# Nanobody substitutions against bacterial menaquinone-dependent protoporphyrinogen oxidase

Target sequence: MEIKVLVTYASMHGSTQEVAEDIAATLRSQGVEVDLRSIRAVRSLEGYRAAVLGAPFYMFHWHTDARRFLVRFQRELTSGLPIAIFAGGPIEDSNEQWRDRRSDLDKELAKFPWLTPVSVQLIGGKFDPARLRFPYNLIPAMRNMPANDLRDWAVIRAWASALPEKFQLVVSH

Starting nanobody: QLQLVESGGGLVQAGGSMRLSCAASRNIEAYALGWHRQAPGKQRELVAKISVLGTDYADSVKGRFTISRDNTKNTVYLQMNSLKVEDTAVYYCAAELLLFGVSYWGQGTQVTVSS

Predicted structure:
Amino acid sequence: MEIKVLVTYASMHGSTQEVAEDIAATLRSQGVEVDLRSIRAVRSLEGYRAAVLGAPFYMFHWHTDARRFLVRFQRELTSGLPIAIFAGGPIEDSNEQWRDRRSDLDKELAKFPWLTPVSVQLIGGKFDPARLRFPYNLIPAMRNMPANDLRDWAVIRAWASALPEKFQLVVSH
Amino acid sequence: QLQLVESGGGLVQAGGSMRLSCAASRNIEAYALGWHRQAPGKQRELVAKISVLGTDYADSVKGRFTISRDNTKNTVYLQMNSLKVEDTAVYYCAAELLLFGVSYWGQGTQVTVSS
């Protein structure tokens, strides 16, 4: 039986999508079959042995699509489908902001008391003014912000590499 | 680091009005700004938010509270009308960098509504 994992994401500006792509590539390099899809393109969880769900914070909340995914698939997630979660986090590298963002993520996940993720990872954020989309590209203050990228790809790949064991998968060659 | 300082809280009778201010240490155009409140023994809740994309309110304050901003003064306001005893709380100003969810918090200002 092929082991198939869903990697699904919401993204405002592409940073979370790029992380999801790297997680999928890392899992594939370990022999895992991966479907990589945006949350809005996911129709069913049938046929998957596990899921990875990623999304950034937006407007003081974890992205609405991620919260709706948890509600929509509550039955599957409570009936034994393992899930790992990652979230986009700070673009200023301070211990206070990492702590605050992790606390915010924990509070958001606590709204789903039935949810027991096998792993939860906070990922540094990225900002690139050259990649802003409408209407954000019309905001002078955002266009003039310096680019920054706090994504630690070694941490992301290490986290992804550990997921098959946490999902209790048997990986074939 | 963005710093936020709230002011304008105090004691007010039920049915009265009060205006809270939140002064930011730098330009706020790239931020979503929000007012949160925490009543004794309750969890902190979002009351109102504003960004270049618009405004939104908690159901419990719709029609009574108005959030606004003055980018030239780097200041956000919460106009609170028709105040009720249940509006009694510490009110916090918060800012979130758009698209990234990075939050900054003020120290809070007490609003007490007496009957």

The target site is largely loops, including Y58 to H61 and G89 to E92. Helices add a polar side (target Q97, D100, R101, D104, K107) and a hydrophobic side (target Y136, A141, M142).

All structures and binding effects here are computed, not measured. Numbering is sequential along each chain, and residues belong to the binder unless marked as the target's. Each candidate modifies the reference, the best design so far.

## Candidate 1

The substitutions are G to T at position 34 (CDR1) and Y to T at position 104 (CDR3). The starting nanobody has no reliable placement, so its contacts are unknown. Once both are made, the binder is predicted to grip more loosely than the reference. It remains unplaced, leaving no contacts to explain why.

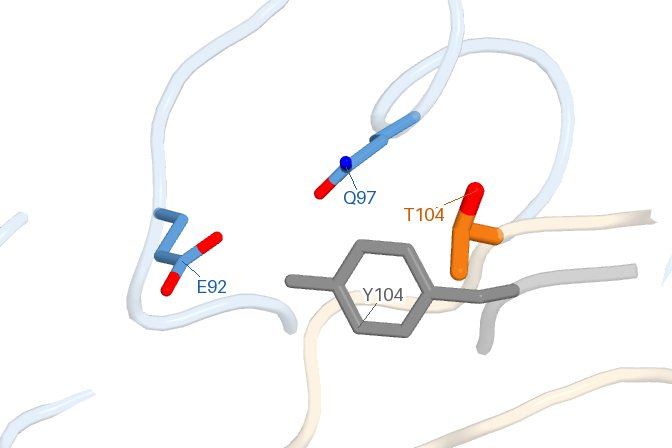
Y to T at position 104, with the old side chain gray, the new one orange, and target E92 and Q97 blue. Only one of the repeated predictions is pictured each time, with dashes for its possible hydrogen bonds; the text follows the consensus of the predictions, so the two can differ.

## Candidate 2

G to S at position 101 and S to R at position 103, in CDR3 of the unplaced starting design: likely a far better binder, and the new reference.

A defined pose appears. S101 lies against target G89, pairs backbones with target I91 and hydrogen-bonds to target R101. R103, despite nearing that positive arginine, rests on target F60, makes a backbone hydrogen bond to target Q97 and forms a salt bridge with target D104. These bonds plausibly anchor the loop, though neither substitution is tested alone.

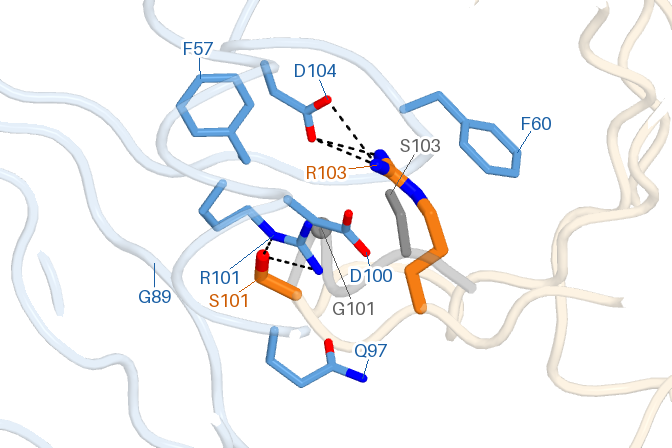
G to S at position 101 and S to R at position 103, with target F60, G89, R101 and D104.

## Candidate 3

S to E at position 101 replaces the serine contacting target G89, I91 and R101. Afterward, predicted affinity is lower, and serine stays. Glutamate meets target F57 and R101 and bonds to the target Y58 backbone, but serine's hydrogen bonds vanish, and A32 and K49 lose contacts. It is probably too long for this spot.

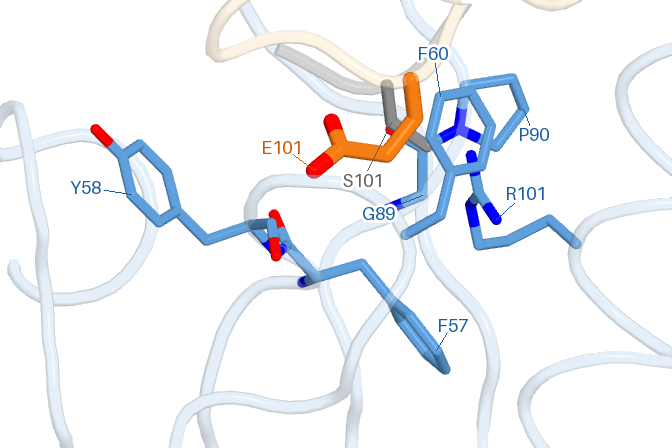
S to E at position 101, with target F57, Y58 and R101.

## Candidate 4

L to I at position 99 alters a CDR3 residue touching target M12, H13 and Y136. Given this, the variant is expected to roughly equal the reference, which is retained. Isoleucine keeps target M12 and Y136, suggesting that the histidine contact matters little.

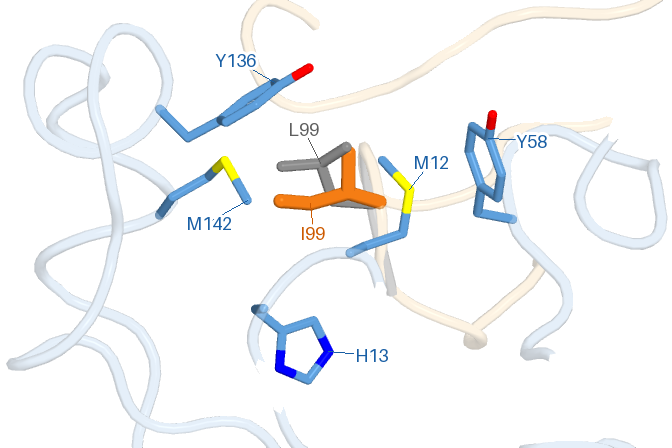
L to I at position 99, with target M12, H13 and Y136.

## Candidate 5

V to T at position 102 adds a hydroxyl where CDR3 meets target I91 and E92. Once it is made, the binder is predicted to grip more tightly, and becomes the reference. Threonine bonds to the target I91 backbone, keeps target E92 and reaches target Q97. That wider reach may explain the gain, although neighboring hydrophobic contacts also rearrange.

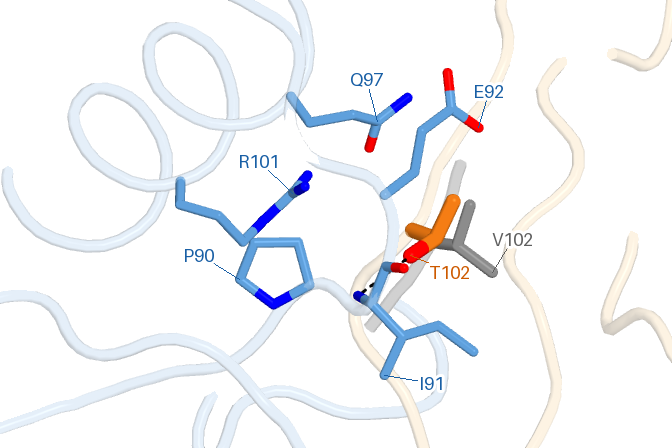
V to T at position 102, with target I91, E92 and Q97.

## Candidate 6

E to Y at position 29 (CDR1) accompanies L to F at position 98 (CDR3). E29 grazes target I139, P140 and A141, while L98 rests on target M142. The pair: likely a poorer binder, and not kept.

Y29 contacts target I139, and F98 moves to target M59 and Y136. L97 loses target I91, so the larger ring may displace the loop, but either substitution could be responsible.

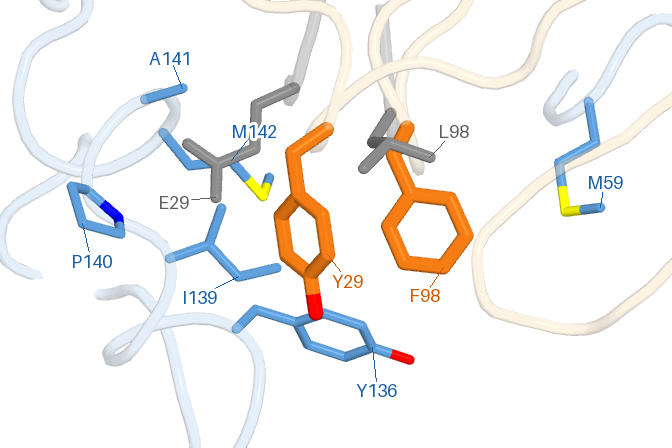
E to Y at position 29 and L to F at position 98, with target M59, Y136, I139 and M142.

## Candidate 7

E to I at position 29 and L to W at position 98 replace the same residues, beside target I139 and M142 respectively. After both, modelled affinity is lower, and the reference stands. I29 only brushes target I139, while W98 lies against target M59 and Y136. T102 loses its bond to target I91, again suggesting that bulk disturbs CDR3.

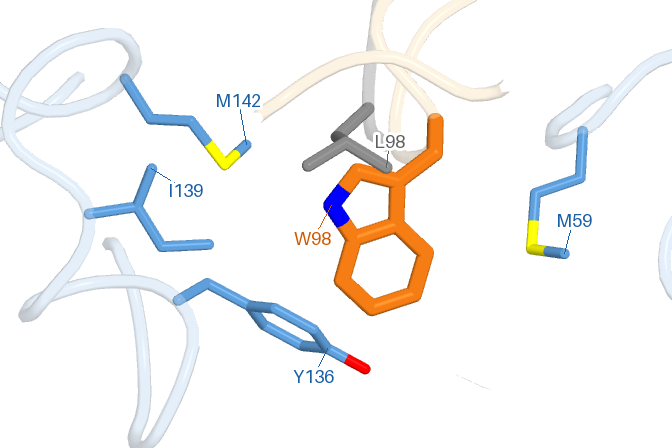
L to W at position 98, with target M59, Y136 and M142.

## Candidate 8

R to T at position 103 removes the arginine contacting target F60, Q97 and D104. Given this, the variant is expected to fall far short of the reference.

Threonine keeps target F60 and Q97 and bonds to target R101, but cannot form the salt bridge. Framework bonds from R44 to target K107 and W105 to target D100 also disappear. With the loop's sequence otherwise unchanged, these losses probably outweigh the gains.

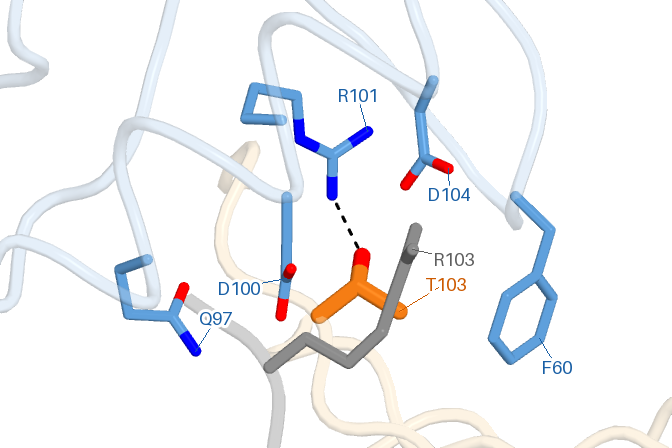
R to T at position 103, with target F60, Q97, R101 and D104.

## Candidate 9

G to N at position 34 comes with L to Y at position 97 (CDR3). G34 skims target F60, and L97 contacts target I91 and M145. Once both are made, the predicted grip is far looser than the reference's. No dependable pose remains, so contacts cannot identify the cause.

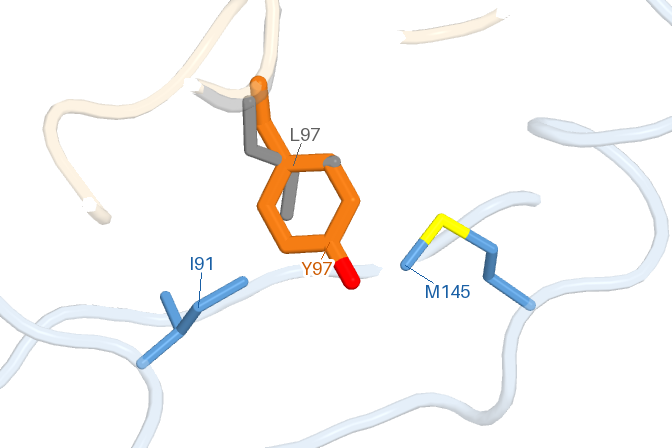
L to Y at position 97, with target I91 and M145.

## Candidate 10

E to L at position 29, near target I139, joins R to A at position 103, the partner of target D104. Together: likely a far poorer binder than the reference. L29 hardly reaches the target, and A103 retains only the backbone bond to target Q97. Losing the salt bridge and the R44 and W105 bonds may again contribute.

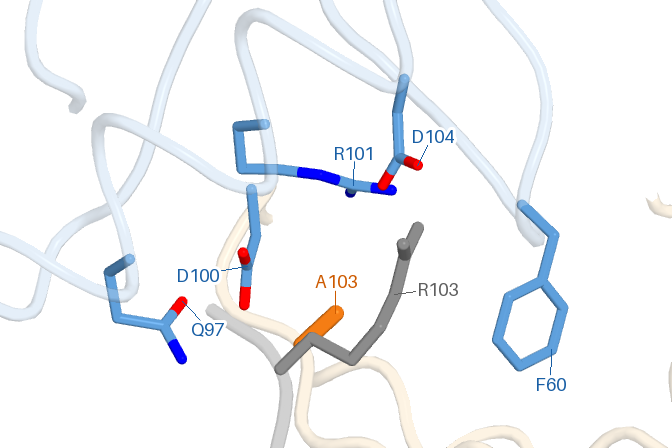
R to A at position 103, with target F60, Q97 and D104.

## Candidate 11

F to G at position 100 removes a CDR3 ring touching target I91, K126 and F127, while R to S at position 103 removes the bridge to target D104. Given both, the variant is expected to roughly match the reference, which stays.

G100 makes only faint contact. S103 bonds to target Q97 and R101, as threonine does, and the same framework bonds are lost. The contacts do not explain this tolerance, though glycine's flexibility might compensate.

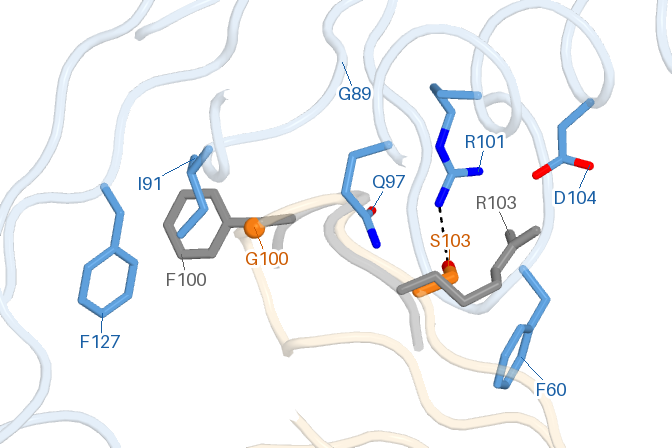
F to G at position 100 and R to S at position 103, with target I91, R101, D104 and F127.

## Candidate 12

L to R at position 33 (CDR1) is paired with L to W at position 97. L33 grazes target F60, and L97 sits against target I91 and M145. After both, predicted affinity is far lower, and neither is kept. The new residues have the same partners, so the cause is unclear. Added charge or bulk may be to blame.

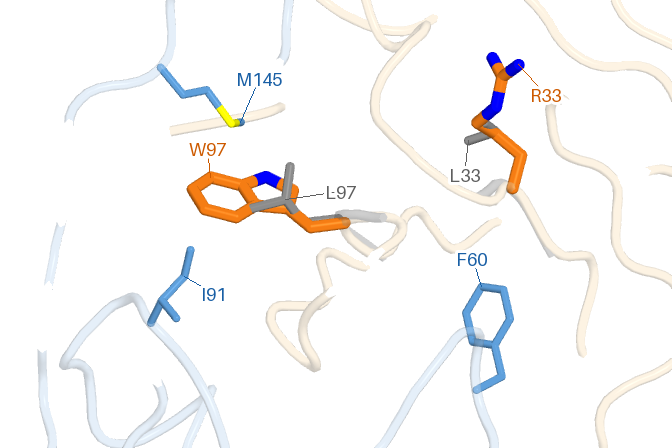
L to R at position 33 and L to W at position 97, with target F60, I91 and M145.

## Candidate 13

K to T at position 49 (CDR2) and E to F at position 96 (CDR3) replace residues that hydrogen-bond to the target's M59 to H61 stretch. Once both are made, the binder is predicted to hold more loosely than the reference. T49 has no lasting contact, F96 merely leans on target F60, and the pose shifts. The lost bonds probably help align the binder.

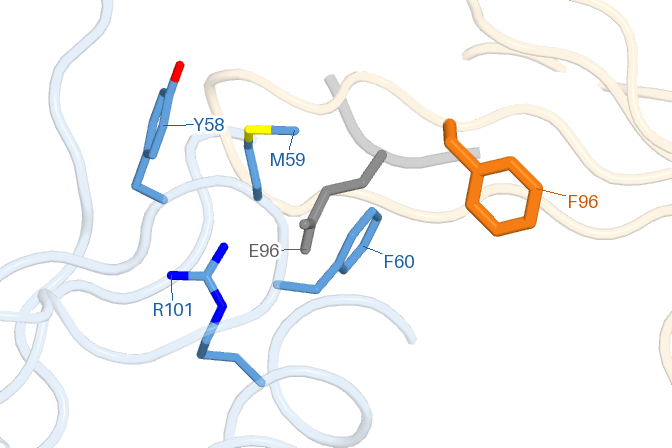
E to F at position 96, with target M59 and F60.

## Candidate 14

A to V at position 30 (CDR1) and L to W at position 98 enlarge residues touching target A141 and M142 respectively. The combination: likely a far poorer binder than the reference. V30 takes over target M142, W98 meets target M59 and Y136, and Y104 loses target E92. Crowding is plausible, but neither substitution is isolated.

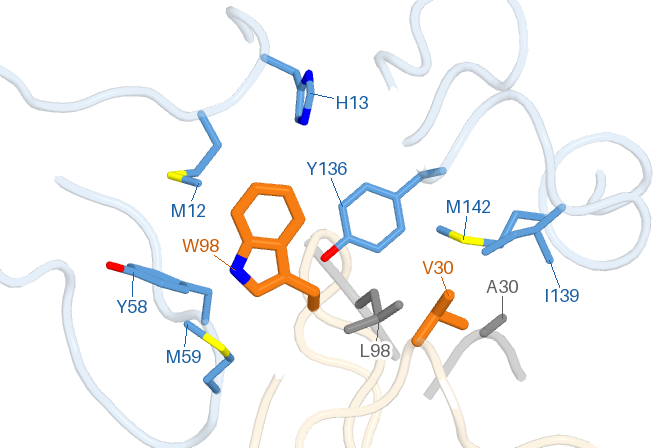
A to V at position 30 and L to W at position 98, with target M59, Y136 and M142.

## Candidate 15

E to D at position 96 shortens the side chain bonded to the backbone of target M59 and F60. Given this, the variant is expected to fall short of the reference. Aspartate holds target F60 but misses target M59. Charge is unchanged, so reach appears to matter.

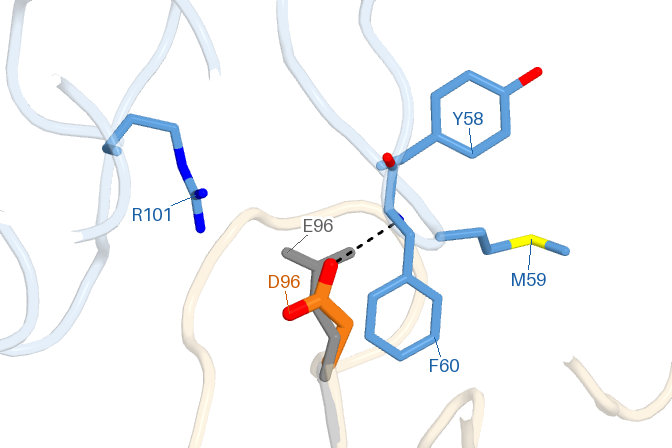
E to D at position 96, with target M59 and F60.

## Candidate 16

L to F at position 33 accompanies T to L at position 102. L33 skims target F60, while T102 bonds to target I91 and touches target E92 and Q97. Once both are made, the predicted grip is tighter, and this becomes the reference.

F33 remains marginal. L102 covers target I91, E92 and Q97 without the hydrogen bond, and E96 gains a salt bridge to target R101. Nonpolar packing may replace the hydroxyl's contribution, although F33 could help indirectly.

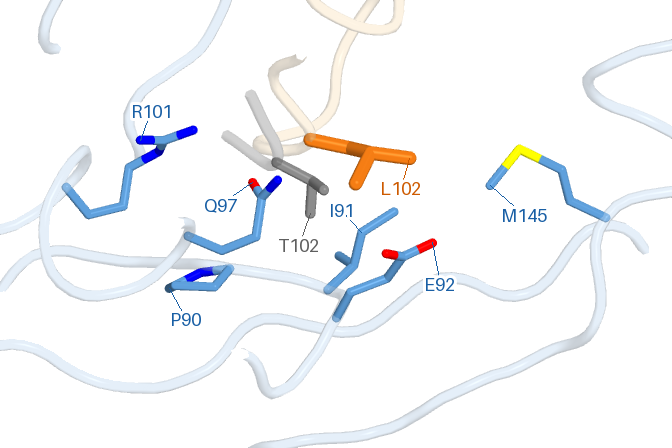
T to L at position 102, with target I91, E92 and Q97.

## Candidate 17

K to A at position 49 trims a lysine that touches target F60 and hydrogen-bonds to target H61. Afterward, computed affinity is about the same, and the reference stays. Alanine scarcely reaches target F60, but D56 now bonds to target H61, perhaps compensating.

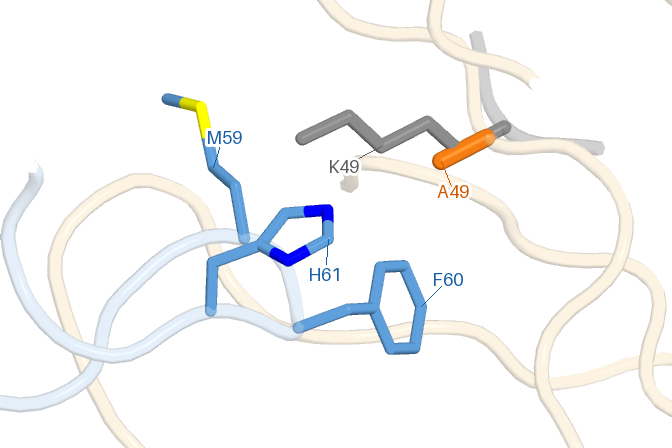
K to A at position 49, with target M59, F60 and H61.

## Final design

Candidate 16 is the best overall and is predicted to bind far better than the start. It carries forward F33, S101, L102 and R103.

Final sequence: QLQLVESGGGLVQAGGSMRLSCAASRNIEAYAFGWHRQAPGKQRELVAKISVLGTDYADSVKGRFTISRDNTKNTVYLQMNSLKVEDTAVYYCAAELLLFSLRYWGQGTQVTVSS

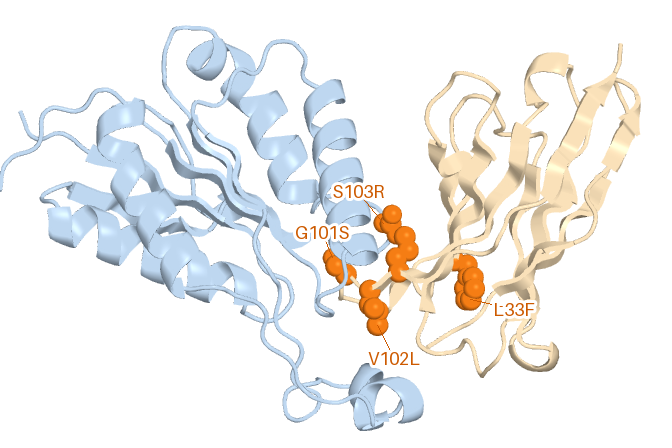
The final complex, with the target pale blue, the binder pale orange and side chains differing from the start as orange spheres.

## What this target wants

The predictions favor an interface carried by CDR3. Position 96 suits glutamate, long enough to reach the backbone of target M59 and F60. Position 101 suits a small, polar serine beside target G89, I91 and R101. Position 102 suits a side chain reaching target Q97, either threonine or, alongside F33, leucine. Position 103 favors arginine facing target D104, although serine is tolerated together with G100.

Leucines at 97 to 99 cover target Y136, M142 and M145. Isoleucine is tolerated at 99, as is alanine at 49.

The predictions disfavor aspartate at 96, glutamate at 101 and shortening R103 while F100 remains. Aromatics at 96 to 98 also fare poorly, though each is tested only alongside another substitution.